# Designing a nanobody against HypA

The surface covered by this nanobody centred on the N-terminal helix of the hydrogenase maturation factor HypA, from the Bacteroidota/Chlorobiota group. It also took in the end of a neighbouring helix, the loop that follows it and nearby strand residues.

Target sequence: MHELSIVLNIIDIAESEAVKAGAVAVKRIELDIGKLSTVEPMAFDFAWKQAVRSTMLEHAERVTNYVSGKGRCTECGTVFGMNELYDPCPACGSFLSEVIEGRELQVKSINIDS

Starting nanobody (VHH, 121 residues): QVQLVESGGGMVQPGGSLRLSCAASGFTFGDYSMSWVRRAPGKGPEWVSTIARITRRLSYAESVEGRFTISRDNAKNTLYLQMNSLKPEDTALYYCAKHEVEGDDVTPLYWGQGTQVTVSS

Backbone model:
């Protein structure tokens, strides 16, 4: 449900923007998806292939940027790579951190030129 | 507040027909794209059909194209799925889904409770 819901919303956003620009099709769409967003790439790809049929995005090139997780420890200030939410700080062991990258779920750009 | 209530599921033999309904309330129905999604036992969710608010386009998964028809009645705030020539592989829990279109953020869809469709001989 999670990946399919995201895909359906992306198609709505992209079609809305394409119609505002007077286009009939989307040529290319670029997405930013954070690795900490709990989106599974294979499930996302499967949902995308199914849902884009007969839409303005059916033949669009999709570029998906998977953004690596990055946190900042609130106890010691160390900036570190995060693979999962709640990864401990590697310097001090604290579980208290602020996620500064890796939660993106957004349409970065849409290209409608033929 | 937002409510989606699916109905019309049941048991049918292969080749039979069913019409699903989704009664919507708590939002301006005609302003939103709507979808049907299904989930077979032990499988992940599968998109079935969408009726787009902006382009008014009807779209279908390849597995149901030519057999299923999505429609809406904005006066009755109701989404429909006419299912013909049903096959055992159509057995699933069918969900009505309301799209979200606010802002630049990708927001999850709102889902109903689902209605069971069982196709068996």
């Amino acid at each position: 449900m999670h990946e399919l819901s995201i895909v359906l919303n992306i198609i709505d956003i992209a079609e809305s923007e394409a119609v505002k620009a007077g286009a009939v099709a989307v040529k290319r769409i670029e997405l930013d998806i954070g690795k900490l967003s709990t989106v599974e790439p294979m499930a996302f790809d499967f949902a995308w292939k199914q849902a884009v049929r007969s839409t303005m995005l059916e033949h669009a090139e999709r570029v998906t940027n998977y953004v690596s997780g990055k946190g900042r420890c609130t106890e010691c200030g160390t900036v570190f790579g995060m693979n999962e939410l709640y990864d401990p700080c590697p310097a001090c062991g604290s579980f208290l951190s602020e996620v500064i990258e890796g939660r993106e779920l957004q349409v970065k750009s849409i290209n409608i030129d033929s | 507040q937002v409510q989606l209530v699916e109905s019309g599921g049941g048991m049918v033999q292969p080749g039979g027909s069913l019409r699903l309904s989704c009664a919507a309330s708590g939002f301006t129905f005609g302003d939103y794209s709507m979808s049907w999604v299904r989930r077979a036992p032990g499988k992940g969710p599968e998109w079935v059909s969408t009726i787009a608010r902006i382009t008014r386009r009807l779209s279908y998964a390849e597995s149901v194209e030519g057999r299923f028809t999505i429609s809406r009645d904005n006066a009755k705030n109701t989404l429909y799925l006419q299912m013909n020539s049903l096959k055992p592989e159509d057995t699933a829990l069918y969900y009505c889904a309301k799209h979200e279109v606010e802002g630049d953020d990708v927001t999850p869809l709102y889902w109903g409770q689902g209605t069971q469709v069982t196709v068996s001989s």

Residues are numbered sequentially along each chain, without an antibody numbering scheme. All structures and outcomes here were computed, and no assay was involved. Each round mutated the best design so far, called the template, and was judged against it.

## 1. R53S

For R53S, in CDR2, the prediction was no change from the template. The starting nanobody could not be placed reliably on the target, so there were no contacts of its Arg53 to compare. The smaller, uncharged serine found no consistent partner, and the mutation was dropped.

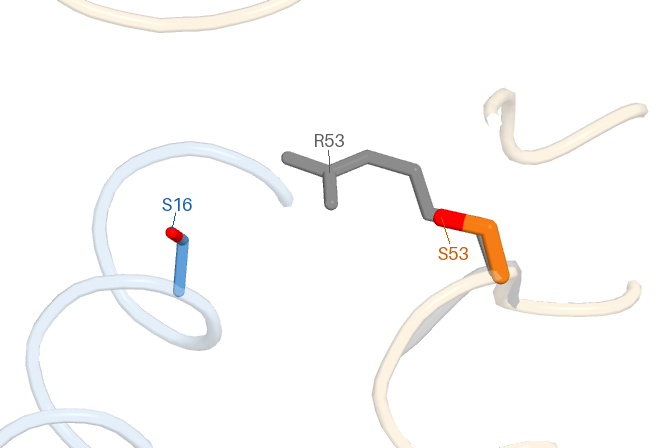
R53S near target Ser16, with the old side chain in gray, the new one in orange and the target in blue. Only one of the repeated predictions is pictured each time, with dashes for its possible hydrogen bonds; the description keeps to bonds found in a majority of the models.

## 2. L109M

Compared with the template, the binder carrying L109M in CDR3 showed no change in predicted affinity. Met109 lay against Ser5 and Leu8 on the target's first helix, a reasonable setting for a flexible hydrophobic side chain. This brought no advantage over the uncertainly placed starting design, so Leu109 stayed.

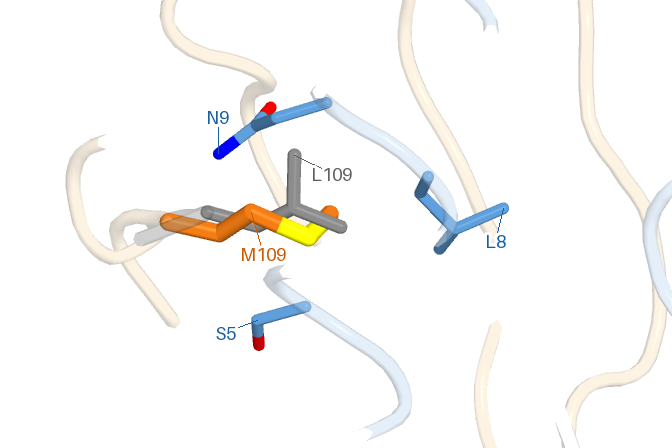
L109M with target Ser5, Leu8 and Asn9.

## 3. P108G

Predicted affinity following P108G turned out higher. Whereas the proline version had no reliable placement, this one put CDR3 beside the helix, with Gly108 just grazing target Ser5 and Asn9. Such light contact suggested a backbone effect: proline restricts a loop's shape and lacks an amide hydrogen, so removing it may have let CDR3 settle. This design became the template.

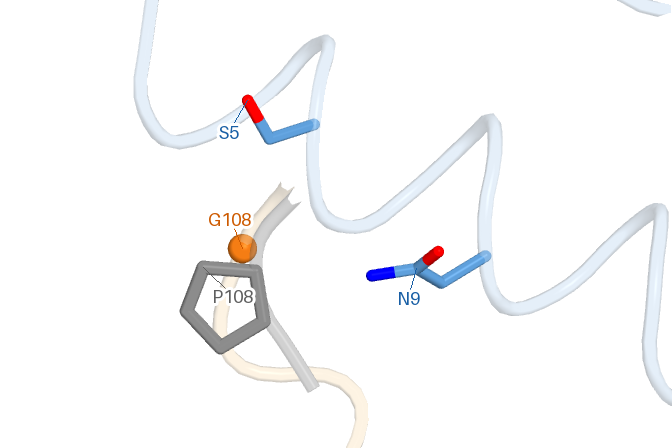
P108G with target Ser5 and Asn9.

## 4. G108H

Under the G108H variant, the modelled interaction with the target was unaffected. In place of glycine's glancing contacts, His108 made a backbone hydrogen bond to target Asn9, as did binder Val106. The position evidently had room for a larger residue, but the added bonds brought no clear benefit, and Gly108 was retained.

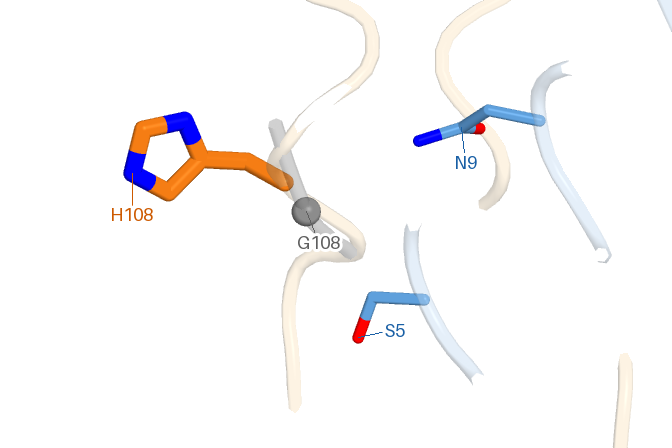
G108H with target Ser5 and Asn9.

## 5. D104W

The D104W substitution in CDR3 was neutral with respect to predicted affinity. Asp104 had only brushed target Leu105 and Gln106. The tryptophan spread across target Ile13, Glu17, Val107, Lys108, Ser109 and Ile110, with a hydrogen bond to Glu17 and a backbone-to-backbone bond with Val107. The contacts did not explain why so much new packing gained nothing. The template kept Asp104.

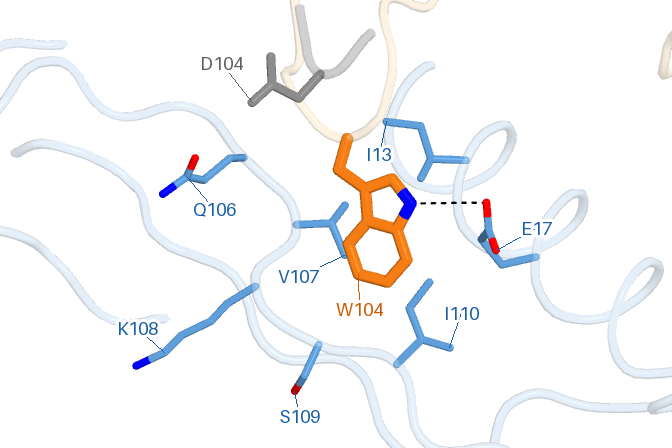
D104W with target Ile13, Glu17 and the stretch from Gln106 to Ile110.

## 6. S59E and V106Y

For S59E together with V106Y, the prediction was a large regression from the template. In CDR2, Ser59 had skimmed target Arg53 and Ser54, while Val106 in CDR3 had nestled among target Ile6, Asn9, Ile10 and Leu105. The double mutant had no dependable placement. Tyrosine may have been too bulky for that mostly hydrophobic patch, or glutamate too long beside the target loop, but the effects could not be separated. Both were discarded.

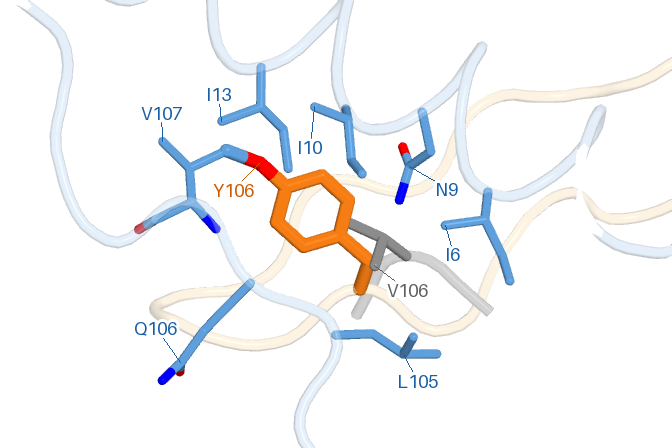
V106Y with target Ile6, Asn9, Ile10, Ile13, Leu105, Gln106 and Val107.

## 7. G108R

Relative to the template, the binder carrying G108R showed no change in computed affinity. Glycine's faint contacts gave way to backbone hydrogen bonds from Arg108 and Val106 to target Asn9, and binder Thr107 met target Ile6. Meanwhile, binder Val106 lost target Ile10 and binder Leu109 lost target Leu8. The gains and losses may have cancelled, and Gly108 stayed.

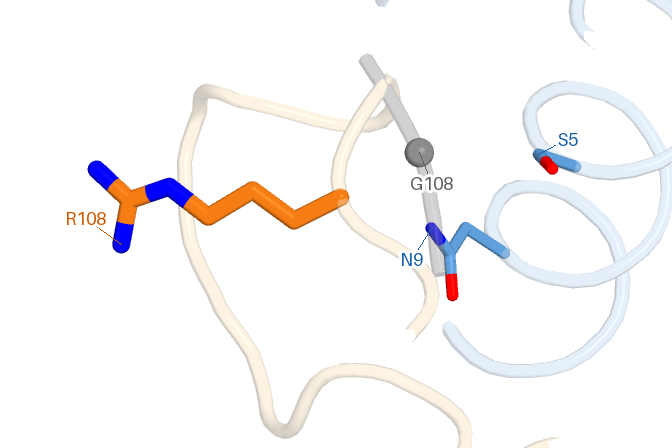
G108R with target Ser5 and Asn9.

## 8. R57L

Predicted affinity following R57L turned out much lower. Arg57, in CDR2, had formed a salt bridge with target Glu15 and rested on target Thr55. With leucine, the binder could no longer be positioned with confidence. This polar edge of the site probably suited arginine's reach and hydrogen-bonding ability better than a shorter hydrocarbon side chain. Arg57 was kept.

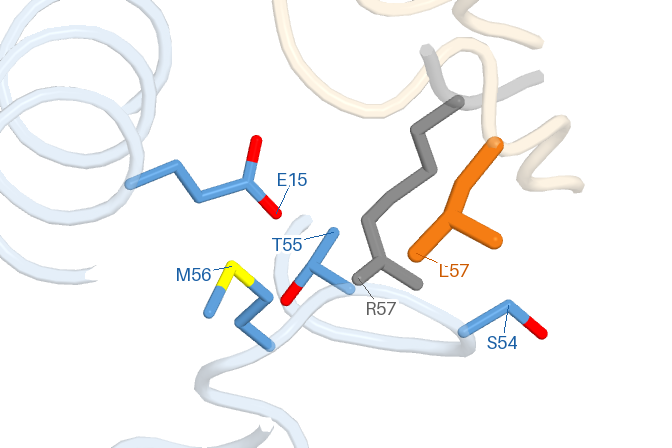
R57L with target Glu15, Ser54, Thr55 and Met56.

## 9. R56G and G108D

With R56G and G108D combined, the modelled interaction was unaffected. Position 56 in CDR2 had no lasting contact as either arginine or glycine. Asp108 formed a hydrogen bond to target His2, where glycine had merely grazed the helix. Histidine, arginine and aspartate had now all been tolerated at 108, which suggested that the absence of proline mattered more than its replacement. Neither mutation was carried forward.

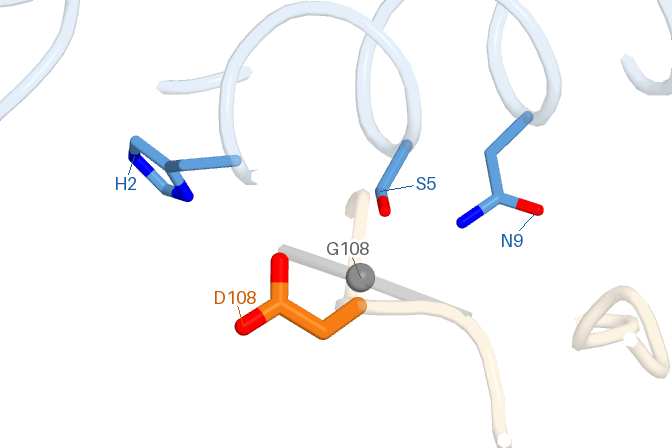
G108D with target His2, Ser5 and Asn9.

## 10. R57T

The R57T substitution reduced predicted affinity for the target. Arginine's salt bridge to target Glu15 and its packing against target Thr55 again gave way to an uncertain placement. Threonine is polar but short, so polarity alone seemed insufficient here. Since both replacements removed length and charge together, neither showed which mattered more. The template was unchanged.

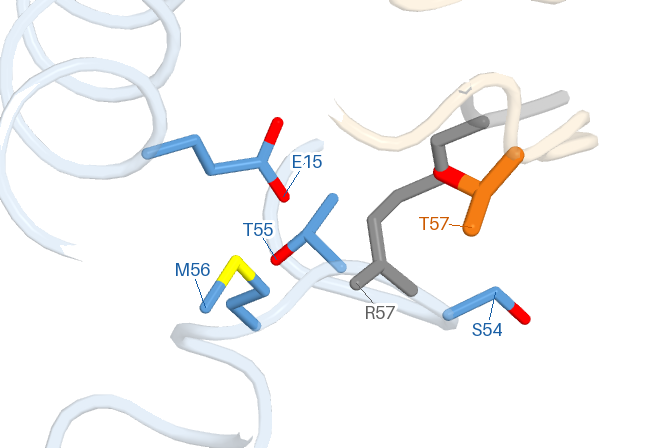
R57T with target Glu15, Ser54, Thr55 and Met56.

## 11. I54D and R56G

For I54D with R56G, both in CDR2, the prediction was no change from the template. Ile54 had no consistent partner, whereas Asp54 lay against target Ser16 and hydrogen-bonded to it. Position 56 remained out of steady contact. A carboxylate pairs well with a serine hydroxyl, but competition from water may have left little net gain. Both mutations were set aside.

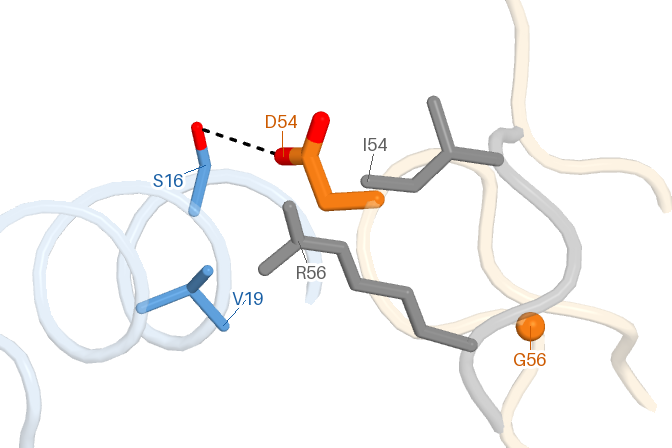
I54D and R56G with target Ser16 and Val19.

## 12. A52W

Compared with the template, the binder carrying A52W in CDR2 showed a gain in predicted affinity. Alanine had made no stable contact, while tryptophan reached target Leu8, Ile11, Asp12 and Thr55. Its broad ring probably filled unused space over the hydrophobic side of the helix.

Contacts shifted elsewhere too. Binder Ile54 now met target Glu15, and binder Thr55 met target Met56. Binder Arg57 lost its salt bridge to Glu15, binder Glu62 left target Arg53, and binder Val106 left target Ile10. That salt bridge was thus dispensable, at least with Trp52 present. The new template carried A52W and P108G.

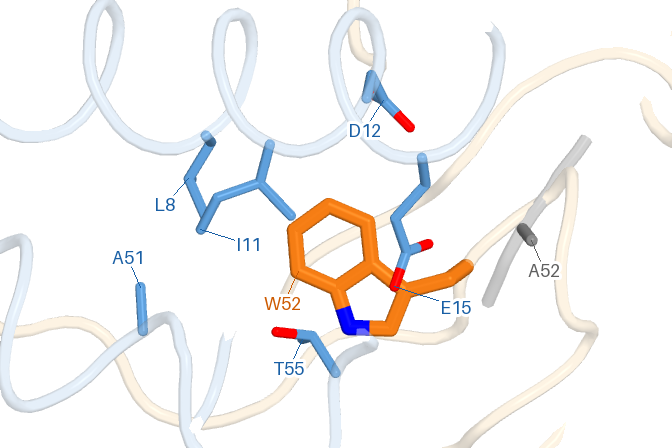
A52W with target Leu8, Ile11, Asp12, Glu15, Ala51 and Thr55.

## 13. T50W

Computed affinity following T50W turned out far lower. Thr50, in CDR2, had made only marginal contact with target Leu8, and the mutant had no trustworthy placement. With binder Trp52 already lying on Leu8, there was probably no room for another large ring. Thr50 stayed in the template.

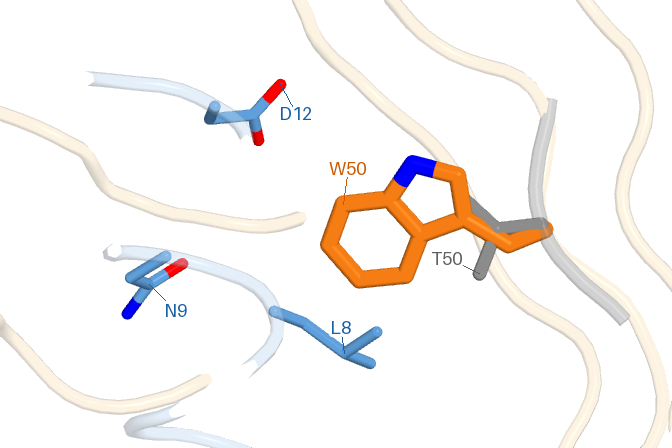
T50W with target Leu8, Asn9 and Asp12.

## 14. S33K

Under the S33K variant, the modelled interaction was strongly disfavoured. Ser33, in CDR1, had hydrogen-bonded to target Asp12, and with lysine the complex could not be modelled confidently. Although lysine complements the charge of that acidic part of the helix, it was probably too long for a gap that serine already spanned. The mutation was rejected.

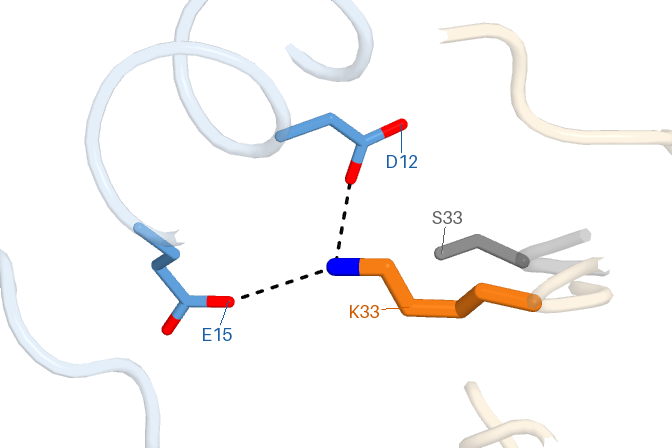
S33K with target Asp12 and Glu15.

## 15. S59Q

The S59Q substitution sharply reduced predicted affinity. Serine had lightly touched target Arg53 and Ser54, whereas glutamine hydrogen-bonded to the backbone of target Ala51 and Arg53. Binder Val37 and Tyr95 gained contact with target Met1, and the binder's own Arg53 formed a salt bridge with target Asp12. However, binder Ile54 and Thr55 came away from target Glu15 and Met56, respectively.

The longer side chain may have nudged the nanobody into a poorer fit, though the contacts did not account for the size of the loss. Ser59 was retained.

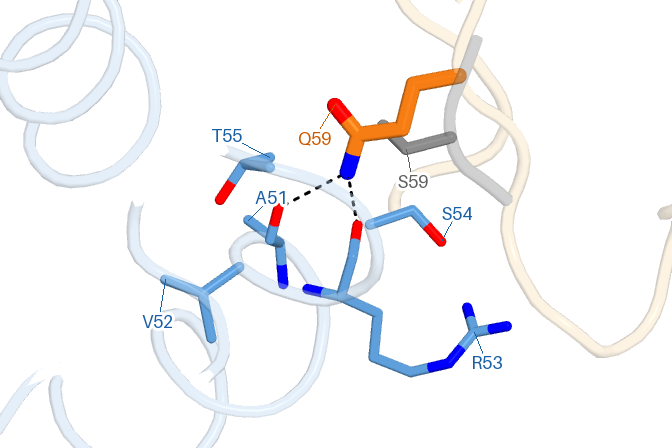
S59Q with the target stretch from Ala51 to Thr55.

## 16. S33D

For S33D, the prediction was a regression from the template. Serine's hydrogen bond to target Asp12 was replaced by an aspartate pressed close to that same negative charge, and binder Ile54 lost contact with target Glu15. Repulsion was a likely cause. As lysine had fared worse still, the position appeared to prefer a small, neutral hydrogen-bonding residue to either charge, and Ser33 stayed.

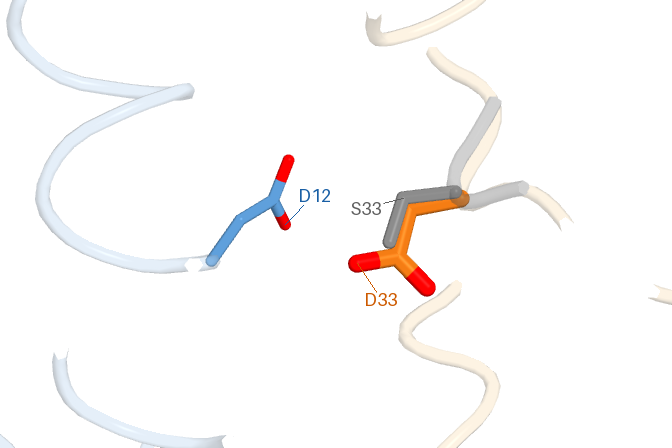
S33D with target Asp12.

## 17. D104R

Relative to the template, the binder carrying D104R showed no change in expected affinity. Like aspartate, arginine only skirted target Leu105 and Gln106. Acidic, aromatic and basic residues had each performed comparably here, suggesting that this side chain contributed little. Asp104 remained.

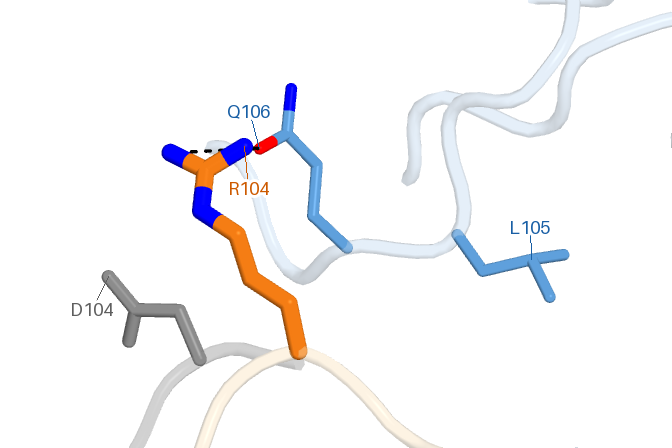
D104R with target Leu105 and Gln106, the old binder superimposed on the new pose.

## 18. I54E and D105R

Predicted affinity following I54E and D105R turned out much higher. In CDR2, Ile54 had rested on target Glu15, Ser16 and Val19. Glutamate kept the contacts with Glu15 and Ser16 and added a hydrogen bond to the latter. In CDR3, Asp105 had lacked a regular partner, while Arg105 just reached target Ile13. Binder Gly108 also gained a backbone hydrogen bond to target Asn9.

Neither mutation was tested alone, so neither could take the credit. Similar bonds to Ser16 and Asn9 had appeared in neutral rounds, leaving the size of the gain unexplained by the contacts. Both mutations were kept.

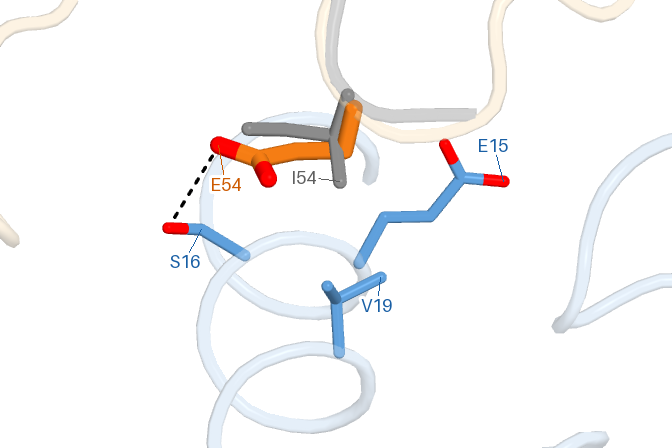
I54E with target Glu15, Ser16 and Val19.

## The resulting design

The best design came from round 18 and carried A52W, I54E, D105R and P108G. It was predicted to bind far better than the starting nanobody, and its interface was modelled with confidence.

Final sequence: QVQLVESGGGMVQPGGSLRLSCAASGFTFGDYSMSWVRRAPGKGPEWVSTIWRETRRLSYAESVEGRFTISRDNAKNTLYLQMNSLKPEDTALYYCAKHEVEGDRVTGLYWGQGTQVTVSS

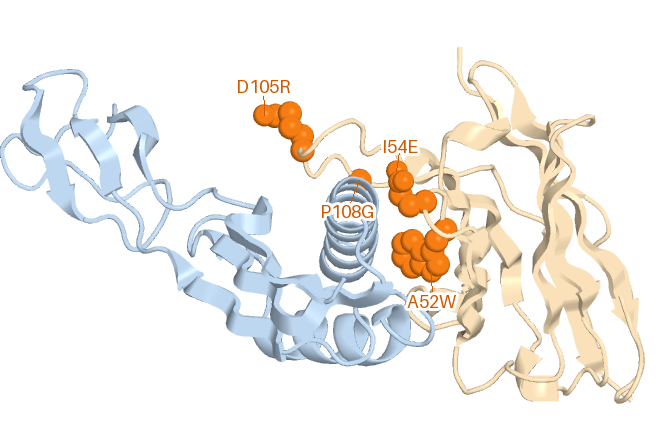
The whole final complex, with the target in pale blue, the binder in pale orange and the side chains that differ from the start as orange spheres.

## What HypA wanted from a binder

The predictions favoured hydrophobic cover along the target's first helix. Binder Trp52 supplied a large aromatic ring over target Leu8 and Ile11. In CDR3, Val101 lay on target Asn9, Asp12 and Ile13, Val106 on target Ile6, Asn9 and Leu105, and Leu109 on target Ser5 and Leu8. The framework extended this cover, with Trp47 against target Leu4, Leu8, Gln50 and Ala51, and Pro45 and Trp111 against target Met1, although no framework position was tested.

Polar contacts accompanied the packing. Binder Ser33 and His99 hydrogen-bonded to target Asp12, binder Glu54 to target Ser16, and the backbone of binder Thr107 and Gly108 to target Asn9. Along the target loop, binder Arg57 bonded to the backbone of target Thr55, and binder Thr55 rested on target Met56. Target Arg53 was held by the backbone of binder Tyr60 and a salt bridge from binder Glu65.

Among the binder positions tested, the predictions favoured tryptophan at 52, a long basic side chain at 57, small hydroxyl-bearing residues at 33, 50 and 59, and Glu54 with Arg105 as a pair. Positions 56 and 104 were tolerant, as was 108 once proline was gone. They disfavoured either charge at 33, a bulky ring at 50, leucine or threonine at 57, glutamine at 59, and Glu59 combined with Tyr106. Extra contacts alone were a poor guide, since several mutations added them with no predicted gain.